Design review: an antibody Fv against a bacterial thiamine-binding domain protein

A glutamate at the end of a helix, directly after a pair of arginines, is the most distinctive residue of this site on a bacterial thiamine-binding protein domain-containing protein. Beside it lies a hydrophobic patch formed by the next loop and a second helix. All structures and outcomes here were computed, and none was measured.

Target sequence: MAIMQLNIIPLGTQTPSVGQYVAEVQEVLRREGVPHELTDMGTIIEGEPQALFALAARLHGLPFSGGVQRVVTQLVLDERRDKDVTLGDKTAAVQARLA

Starting Fv: VH: QVQLQQSGDDLVKPGASVKLSCKASGYTVTRYAIDWIKQRPGQGLEWIGRIIFKDGDTYYNEIFKGKATLTVDISSSTAYIQLSSLSSEDSAVYFCARNNWDKSADDYWGQGTSVTVSS VL: DIQMTQSPASLSASVGETVTITCRTSGDTEGRIAWYQQKQGKSPQLLVYNANNLADGVPSRFSGSGSVTQYTLKISSLQPEDFGNYYCQHYDDGEITFGGGTKVEIK

The predicted pose of the binder on its target:
Amino acid sequence: MAIMQLNIIPLGTQTPSVGQYVAEVQEVLRREGVPHELTDMGTIIEGEPQALFALAARLHGLPFSGGVQRVVTQLVLDERRDKDVTLGDKTAAVQARLA
Amino acid sequence: QVQLQQSGDDLVKPGASVKLSCKASGYTVTRYAIDWIKQRPGQGLEWIGRIIFKDGDTYYNEIFKGKATLTVDISSSTAYIQLSSLSSEDSAVYFCARNNWDKSADDYWGQGTSVTVSS
Amino acid sequence: DIQMTQSPASLSASVGETVTITCRTSGDTEGRIAWYQQKQGKSPQLLVYNANNLADGVPSRFSGSGSVTQYTLKISSLQPEDFGNYYCQHYDDGEITFGGGTKVEIK
């Protein structure tokens, strides 16, 4: 299991608003039953690494169907094989050392 | 061990409704969806619809809208299908299956429930 | 809506032969194809997912291949326990479509 932070940034749209593209991505994730969380900094998605990369490639393609000609996609994938990765584990470990 | 345990077979009268259950165990149900699949005797597989355990959202094959209603009860880890206005065409085995989005496939299947609509 | 055509509808083969089942689609499925085996009176079992990945516990004589609109399931060195029905499945945007099925009979 891994965690991916994903931002899909359509460029060259006629409006600075990208809410419709974010909504389209969220609907795909919901319909496919993908565990995810939308944040102010992007979408956090849980899954197997190969599935996450394939998903990112599919989601990257979505704005082009709406006539967008350029997309920038930012992706950070955090995979750890020595233990299960959970949100907050790194924060808890840092706090324990600061005490 | 992932398991989907389906309710027992039913014999029902035309025009009635039936509600079938699928109890999930061995995994975190809110991370997956449940697909329902129909198979008439000697026939192939027909997708009925999908329900997302976490929020109860449903997506139906168009031909089953009005026939099937999918629900979940998160507290009991159980998915349900209700079939209404039963006719002989509804006599079939009904499977529930766990949809794994990582695999784009149904990776674990229940044993199936046979519904027989008496003429 | 993507249409699925599975062929052949049935085949007979001897133990040890290699057989191929084909699934054709009306549009690009981007490799989101699965294959299932169903033995008489049993539930389907996943064999292959995402076109070419073997599910856990599936013998290596099963393999999947293909791209875009044509996908195949190959069974090398057919065994007596391999008879039954085989289904392809397309998965897109939460919707599932099954192929019509292929009955494999052992001579």

Numbering is sequential along each chain, with no antibody scheme applied, and binder residues are marked heavy or light. In the starting model, that glutamate, target Glu32, met light Arg32, Tyr91 and Asp93. Heavy Trp101 in CDR-H3 covered target Val34, Pro35, Ala51, Leu52 and Leu55, while heavy Asp57 and heavy Arg31 paired with target Arg30 and Glu46, respectively.

The first variant combined light p.Tyr91His and p.Asp93Tyr in CDR-L3. Light Tyr91 had rested against target Glu32 and hydrogen-bonded to its backbone. Light Asp93 had formed a salt bridge with target Arg31 and a backbone hydrogen bond to Glu32, close to that residue's like charge. Following these changes, the complex showed essentially unchanged predicted binding, and the starting design remained the current lead. The histidine only grazed target Glu32, while the tyrosine reached target Val28 and Arg58 and made backbone hydrogen bonds to Arg31 and Glu32. Gains and losses may have cancelled.

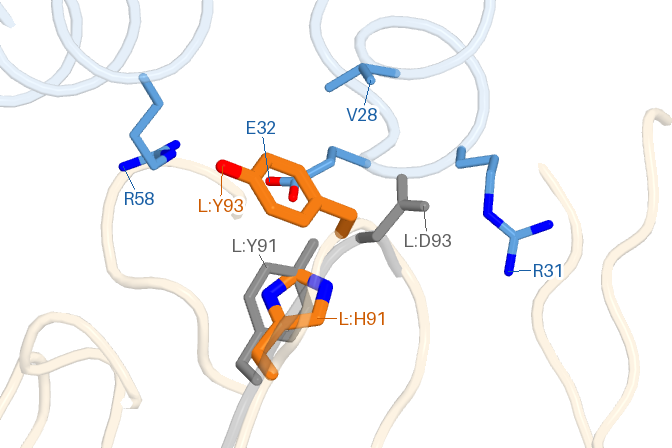
Light p.Asp93Tyr and p.Tyr91His, with old side chains gray, new ones orange, and target Val28, Arg31, Glu32 and Arg58 blue. Dashes in these pictures mark polar contacts in a single prediction; the text goes by what most predictions agree on, which may be fewer bonds.

Next, heavy p.Phe53Pro, at a CDR-H2 position without steady target contact, was paired with light p.Asp93Asn, replacing the acid between target Arg31 and Glu32. Taken together, the changes appeared to favor binding in the model, and this became the current lead. The proline made no steady contact either. The asparagine gave up the salt bridge but kept the packing on target Arg31 and the backbone bond to Glu32. Relief of repulsion from that glutamate is plausible, although neither change was tested alone.

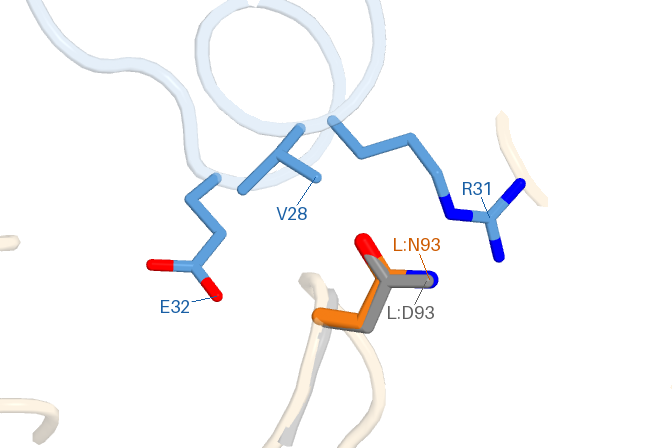
Light p.Asp93Asn beside target Val28, Arg31 and Glu32.

Light p.Asp92Gly removed another CDR-L3 acid lying near target Glu32. The computed verdict was neutral for binding, and the change was not kept. Glycine made no steady contact, and the result suggested that this particular like-charge approach cost little.

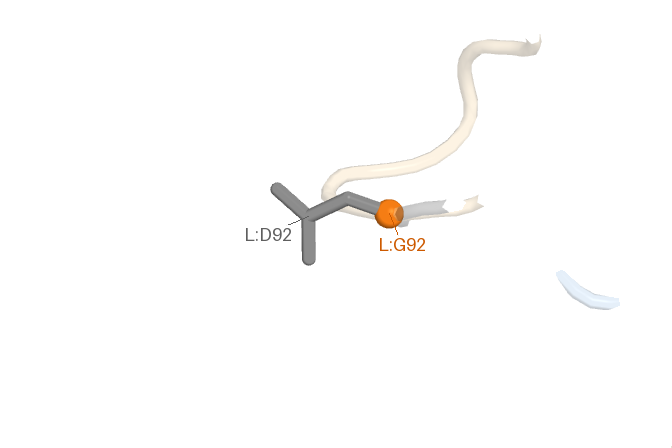
Light p.Asp92Gly, with no target residue near enough to draw.

Light p.Tyr91Leu replaced the ring that lay against target Glu32 and hydrogen-bonded to its backbone. Our model suggested that the change enhanced recognition of the target, and it joined the current lead. Leucine retained the packing without the hydrogen bond. That bond was apparently dispensable, and a smaller aliphatic side chain may have fitted better along the glutamate's carbon stem.

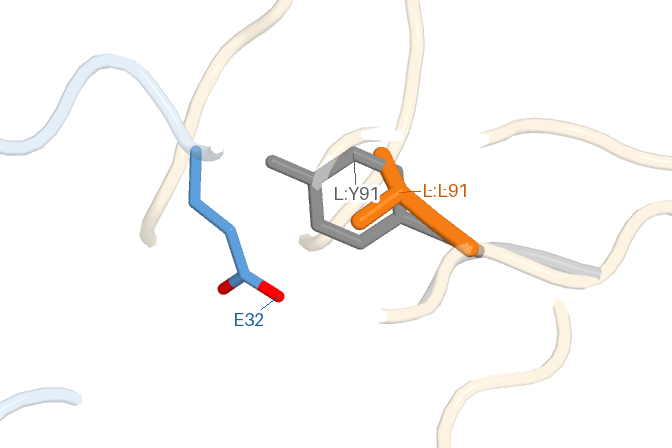
Light p.Tyr91Leu next to target Glu32.

Heavy p.Arg50Tyr and p.Asp102Leu came together. Heavy Arg50 in CDR-H2 had hydrogen-bonded to the backbone of target Arg31. Heavy Asp102 in CDR-H3 had bonded to the backbone of target Glu48 and lain against Glu48 and Ala51, acid near acid. Predicted binding after these changes was sharply reduced, and the current lead stood. The Fv could not be placed reliably on the target, so no new contacts could be read. Losing the hydrogen bonds may have mattered, but the blame could not be divided.

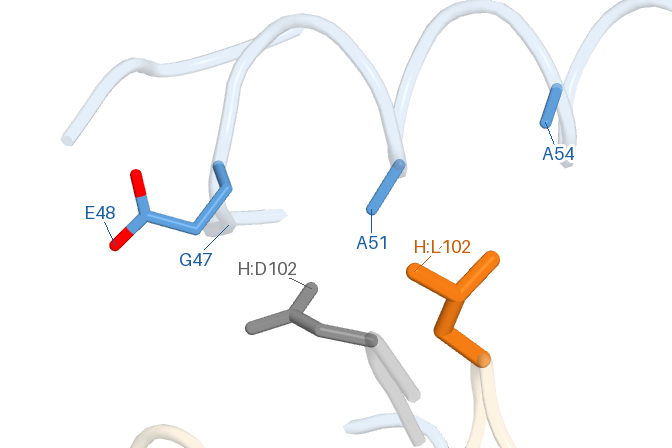
Heavy p.Asp102Leu with target Gly47, Glu48, Ala51 and Ala54.

Another variant carried heavy p.Ile52Glu and light p.Asp92Phe. The CDR-H2 isoleucine had lightly brushed target Arg30, Arg31 and Gly33, and the aspartate had sat near target Glu32. Following the pair, the modelled complex showed severely impaired binding, and both were dropped. The new glutamate pressed on target Gly33, and the phenylalanine found no steady partner. Light Leu91 and Asn93 lost their interactions with target Glu32, and heavy Trp101 left target Pro35. A charge against the helix end may have displaced the Fv, though its effect was not isolated.

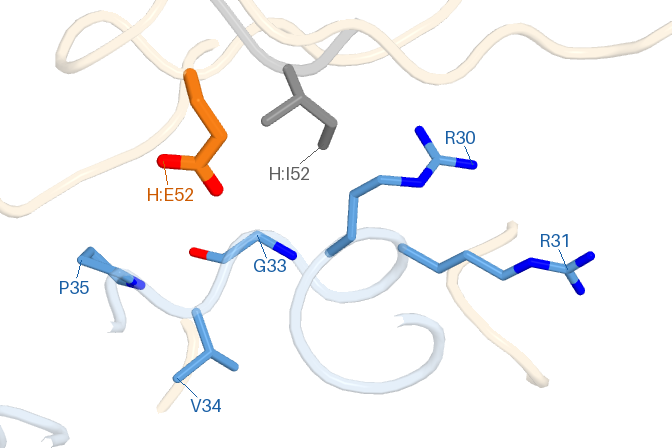
Heavy p.Ile52Glu with target Arg30, Arg31, Gly33, Val34 and Pro35.

Heavy p.Arg50Tyr was then combined with light p.Asn93Gln and p.Gly94Ser. The arginine had held the backbone of target Arg31, the asparagine had made backbone hydrogen bonds to target Arg31 and Glu32, and the glycine had skimmed the same residues. As a group, the changes appeared to disfavor predicted binding strongly, and none was retained. Again no trustworthy arrangement emerged. Heavy p.Arg50Tyr was common to both such failures, making it the main suspect without proving the case.

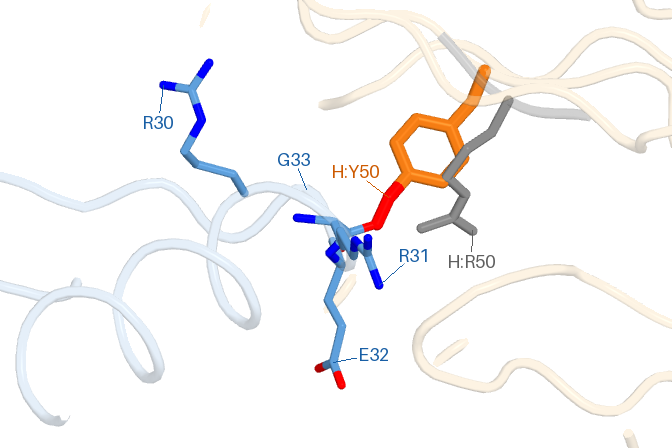
Heavy p.Arg50Tyr near target Arg30, Arg31, Glu32 and Gly33.

Heavy p.Tyr59Phe accompanied light p.Arg32Tyr. Heavy Tyr59 in CDR-H2 had leaned on target Arg31. Light Arg32 in CDR-L1 had formed a salt bridge with target Glu32 and lain against target Arg58 despite their shared charge. The pair was predicted to destabilize binding and was set aside. Phenylalanine packed against target Arg30 and Arg31, but the new tyrosine scarcely reached target Arg58. Target Glu32 lost its salt bridge, its packing with light Leu91 and its bond to light Asn93, pointing to the light change as the likelier cause.

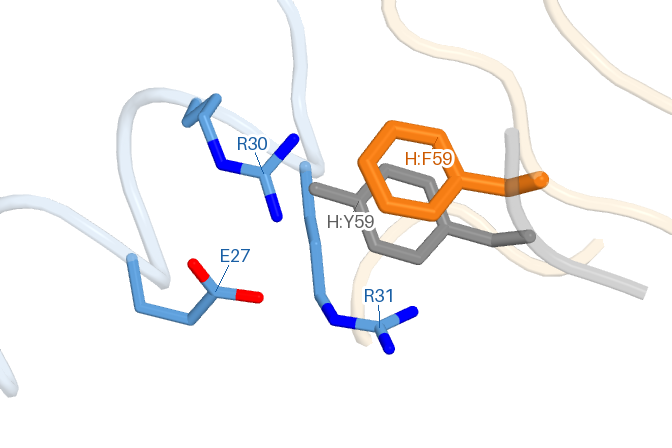
Heavy p.Tyr59Phe alongside target Glu27, Arg30 and Arg31.

Heavy p.Ile52Tyr was tried alone, where isoleucine had made only glancing contact with target Arg30, Arg31 and Gly33. The model suggested that it greatly hindered recognition, so isoleucine stayed. Tyrosine packed against target Gly33, with no contact lost elsewhere. The contacts do not explain so large a drop, though the position may be sensitive to side-chain shape.

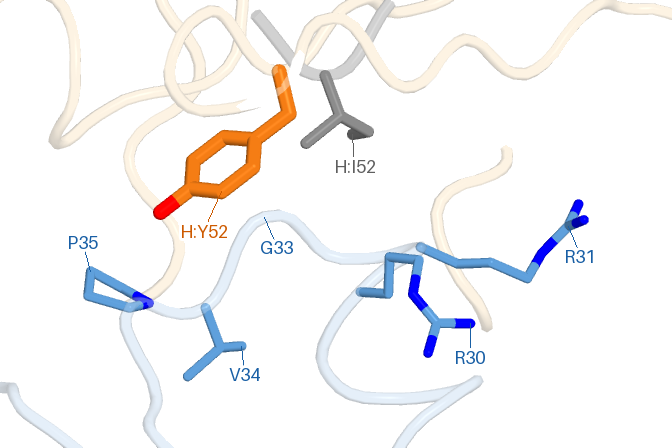
Heavy p.Ile52Tyr with target Arg30, Arg31, Gly33, Val34 and Pro35.

The next variant joined heavy p.Tyr59Glu and p.Asp102Trp with light p.Gly94Asp. The tyrosine had rested on target Arg31, the aspartate on target Glu48 and Ala51, and the glycine had just reached target Arg31 and Glu32. Binding after these changes was predicted to be reduced, leaving the current lead in place. Tryptophan spread over target Met1, Gly47, Glu48 and Ala51, and heavy Arg31 gained target Met1, Asp84 and Val85. However, heavy Glu59 made no steady contact, and light Asp94, while touching target Arg31, approached the like charge of target Glu27. Lost aromatic packing and added repulsion may have outweighed the gains.

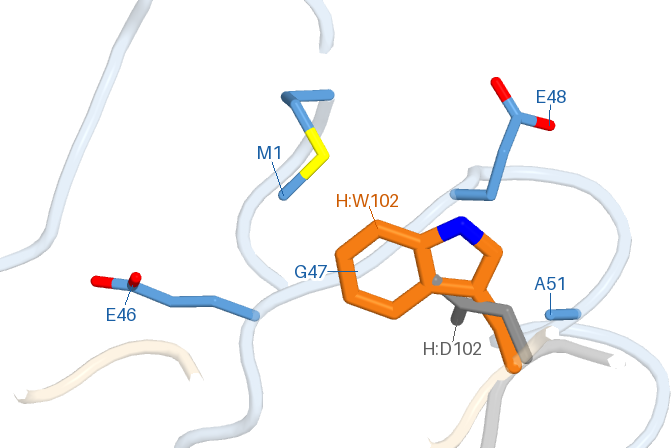
Heavy p.Asp102Trp among target Met1, Glu46, Gly47, Glu48 and Ala51.

Light p.Glu30Asp shortened a CDR-L1 acid that had marginal contact with target Arg58. Taken on its own, it appeared binding-neutral in the model and was not adopted. Aspartate touched that arginine just as faintly, consistent with a peripheral position.

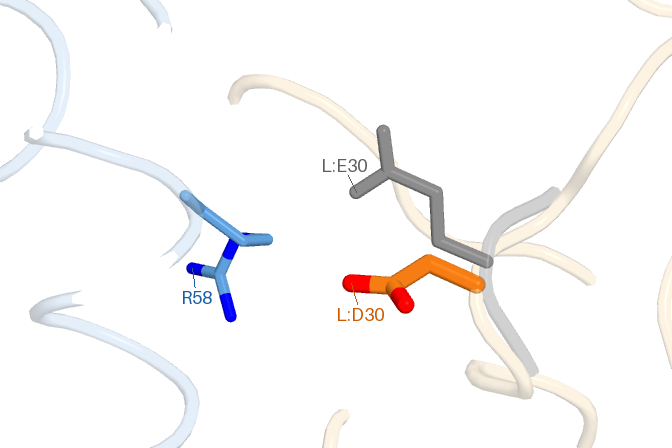
Light p.Glu30Asp near target Arg58.

Heavy p.Ile52Leu and light p.Arg32Asn altered the isoleucine beside target Arg30, Arg31 and Gly33, and the arginine spanning target Glu32 and Arg58. The computed verdict was strongly destabilizing for binding, and neither was kept. Leucine brushed target Arg30 and Gly33, asparagine had no steady contact, and light Leu91 came away from target Glu32. A new hydrogen bond from heavy Tyr59 to target Glu27 did not compensate. The missing salt bridge probably contributed, and altered branching at heavy position 52 may have too.

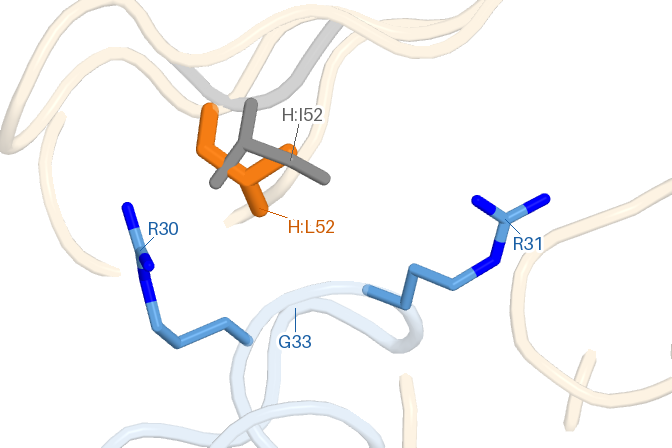
Heavy p.Ile52Leu beside target Arg30, Arg31 and Gly33.

Heavy p.Ile34Met and p.Asp102Met were tried with light p.Gly31Asn. Only the aspartate had steadily touched the target, at Glu48 and Ala51; the others lay in CDR-H1 and CDR-L1. Our model suggested that the set enhanced recognition, and it became the current lead. Heavy Met102 lay across target Gly47, Glu48 and Ala51, while the other new residues made no steady contact. Heavy Trp101 lost contacts with target Pro35, Glu46 and Gly47. A flexible, uncharged side chain may have suited the surface by target Glu48 better than an acid, even without the backbone hydrogen bond, but indirect help from the other changes remained possible.

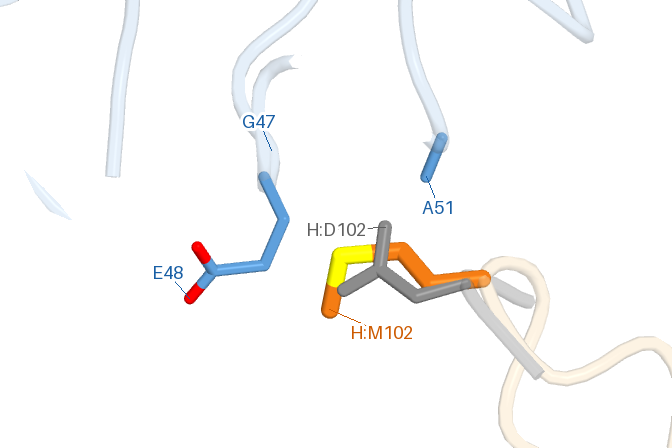
Heavy p.Asp102Met with target Gly47, Glu48 and Ala51.

Heavy p.Arg31Phe replaced a CDR-H1 arginine that by now only grazed target Gly33, Pro35 and Glu46. Predicted binding after the change was about the same, and the current lead was retained. Phenylalanine skimmed target Gly33 and Pro35, suggesting that neither side chain contributed much.

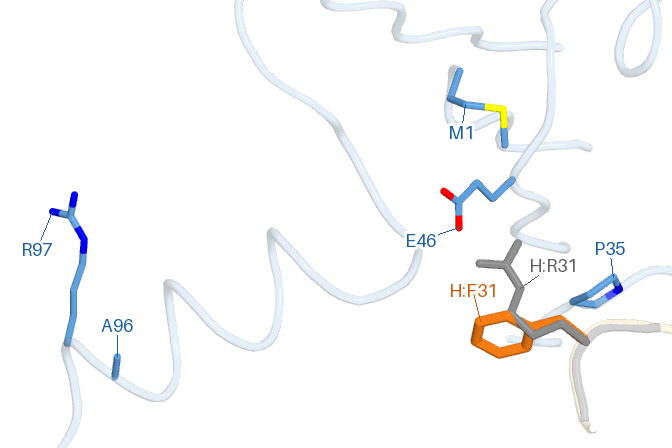
Heavy p.Arg31Phe with target Met1, Pro35, Glu46, Ala96 and Arg97.

Heavy p.Arg31Ile and p.Tyr59Asp came with light p.Asn93Gln. The arginine had lain loosely by target Gly33, Pro35 and Glu46, the tyrosine against target Arg31, and the asparagine had made backbone bonds to target Arg31 and Glu32. Following these changes, the complex showed impaired predicted binding, and the variant was discarded. Isoleucine packed against target Met1 and Glu46, but the aspartate and glutamine hardly reached target Arg31, and light Gly94 lost its backbone bond to target Glu32. A looser hold on the helix end was the likely cost.

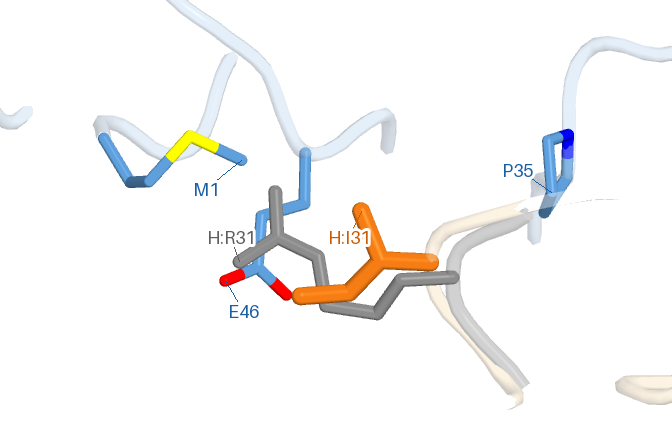
Heavy p.Arg31Ile with target Met1, Pro35 and Glu46, the old binder superimposed on the new pose.

Heavy p.Asp57Glu was combined with light p.Arg32Ser and p.Leu91Phe. The CDR-H2 aspartate had paired with target Arg30, the arginine had engaged target Glu32 and Arg58, and the leucine had rested on target Glu32. Together, the changes appeared to disfavor binding in the model and were not carried forward. Glutamate preserved the salt bridge to target Arg30 and phenylalanine the packing on target Glu32. Serine made no steady contact, and light Gly94 again lost its backbone bond. Removal of light Arg32 was the most plausible cause, though it was never tested alone.

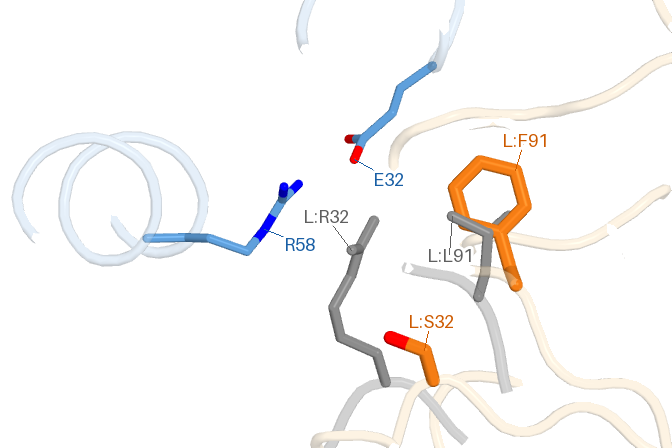
Light p.Arg32Ser and p.Leu91Phe with target Glu32 and Arg58.

The best design overall carried heavy p.Ile34Met, p.Phe53Pro and p.Asp102Met with light p.Gly31Asn, p.Tyr91Leu and p.Asp93Asn. It was predicted to bind far better than the start, with a confidently modelled interface.

Final Fv: VH: QVQLQQSGDDLVKPGASVKLSCKASGYTVTRYAMDWIKQRPGQGLEWIGRIIPKDGDTYYNEIFKGKATLTVDISSSTAYIQLSSLSSEDSAVYFCARNNWMKSADDYWGQGTSVTVSS VL: DIQMTQSPASLSASVGETVTITCRTSGDTENRIAWYQQKQGKSPQLLVYNANNLADGVPSRFSGSGSVTQYTLKISSLQPEDFGNYYCQHLDNGEITFGGGTKVEIK

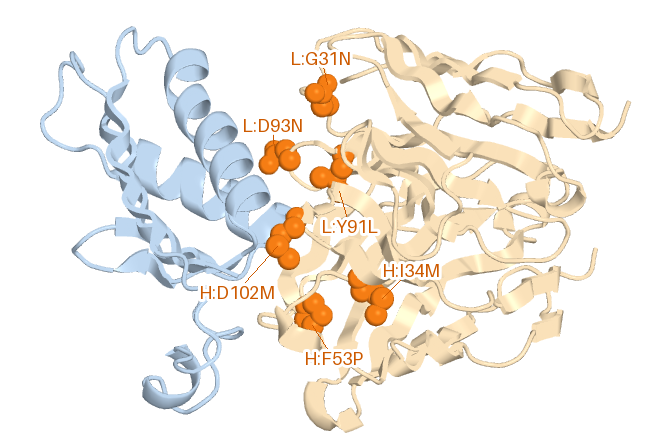
The whole final complex, with the target pale blue, the binder pale orange and side chains that differ from the start as orange spheres.

The predictions favor a binder that encloses the helix end from target Arg30 to Glu32. Target Arg30 took an acid at heavy position 57. Target Arg31 took an aromatic ring at heavy 59, a salt bridge from light Glu95 and a hydrogen bond to its backbone from heavy Arg50. Target Glu32 took a salt bridge from light Arg32, backbone bonds from light Asn93 and Gly94, and packing from light Leu91, the only improvement demonstrated alone. Next to this polar network, the favored design placed heavy Trp101 on target Val34, Ile45, Ala51, Leu52 and Leu55, and a flexible, neutral methionine at heavy 102. The tryptophan was never varied, and leucine or tryptophan at heavy 102 appeared only in combinations that fared worse.

The predictions argue against replacing heavy Ile52, however slight its contacts look. With less certainty, because the changes came in groups, they also argue against removing heavy Arg50 or light Arg32, placing acids at heavy 59 or light 94, or lengthening light Asn93 to glutamine. Added contacts elsewhere did not rescue predicted binding when the hold on the helix end was loosened.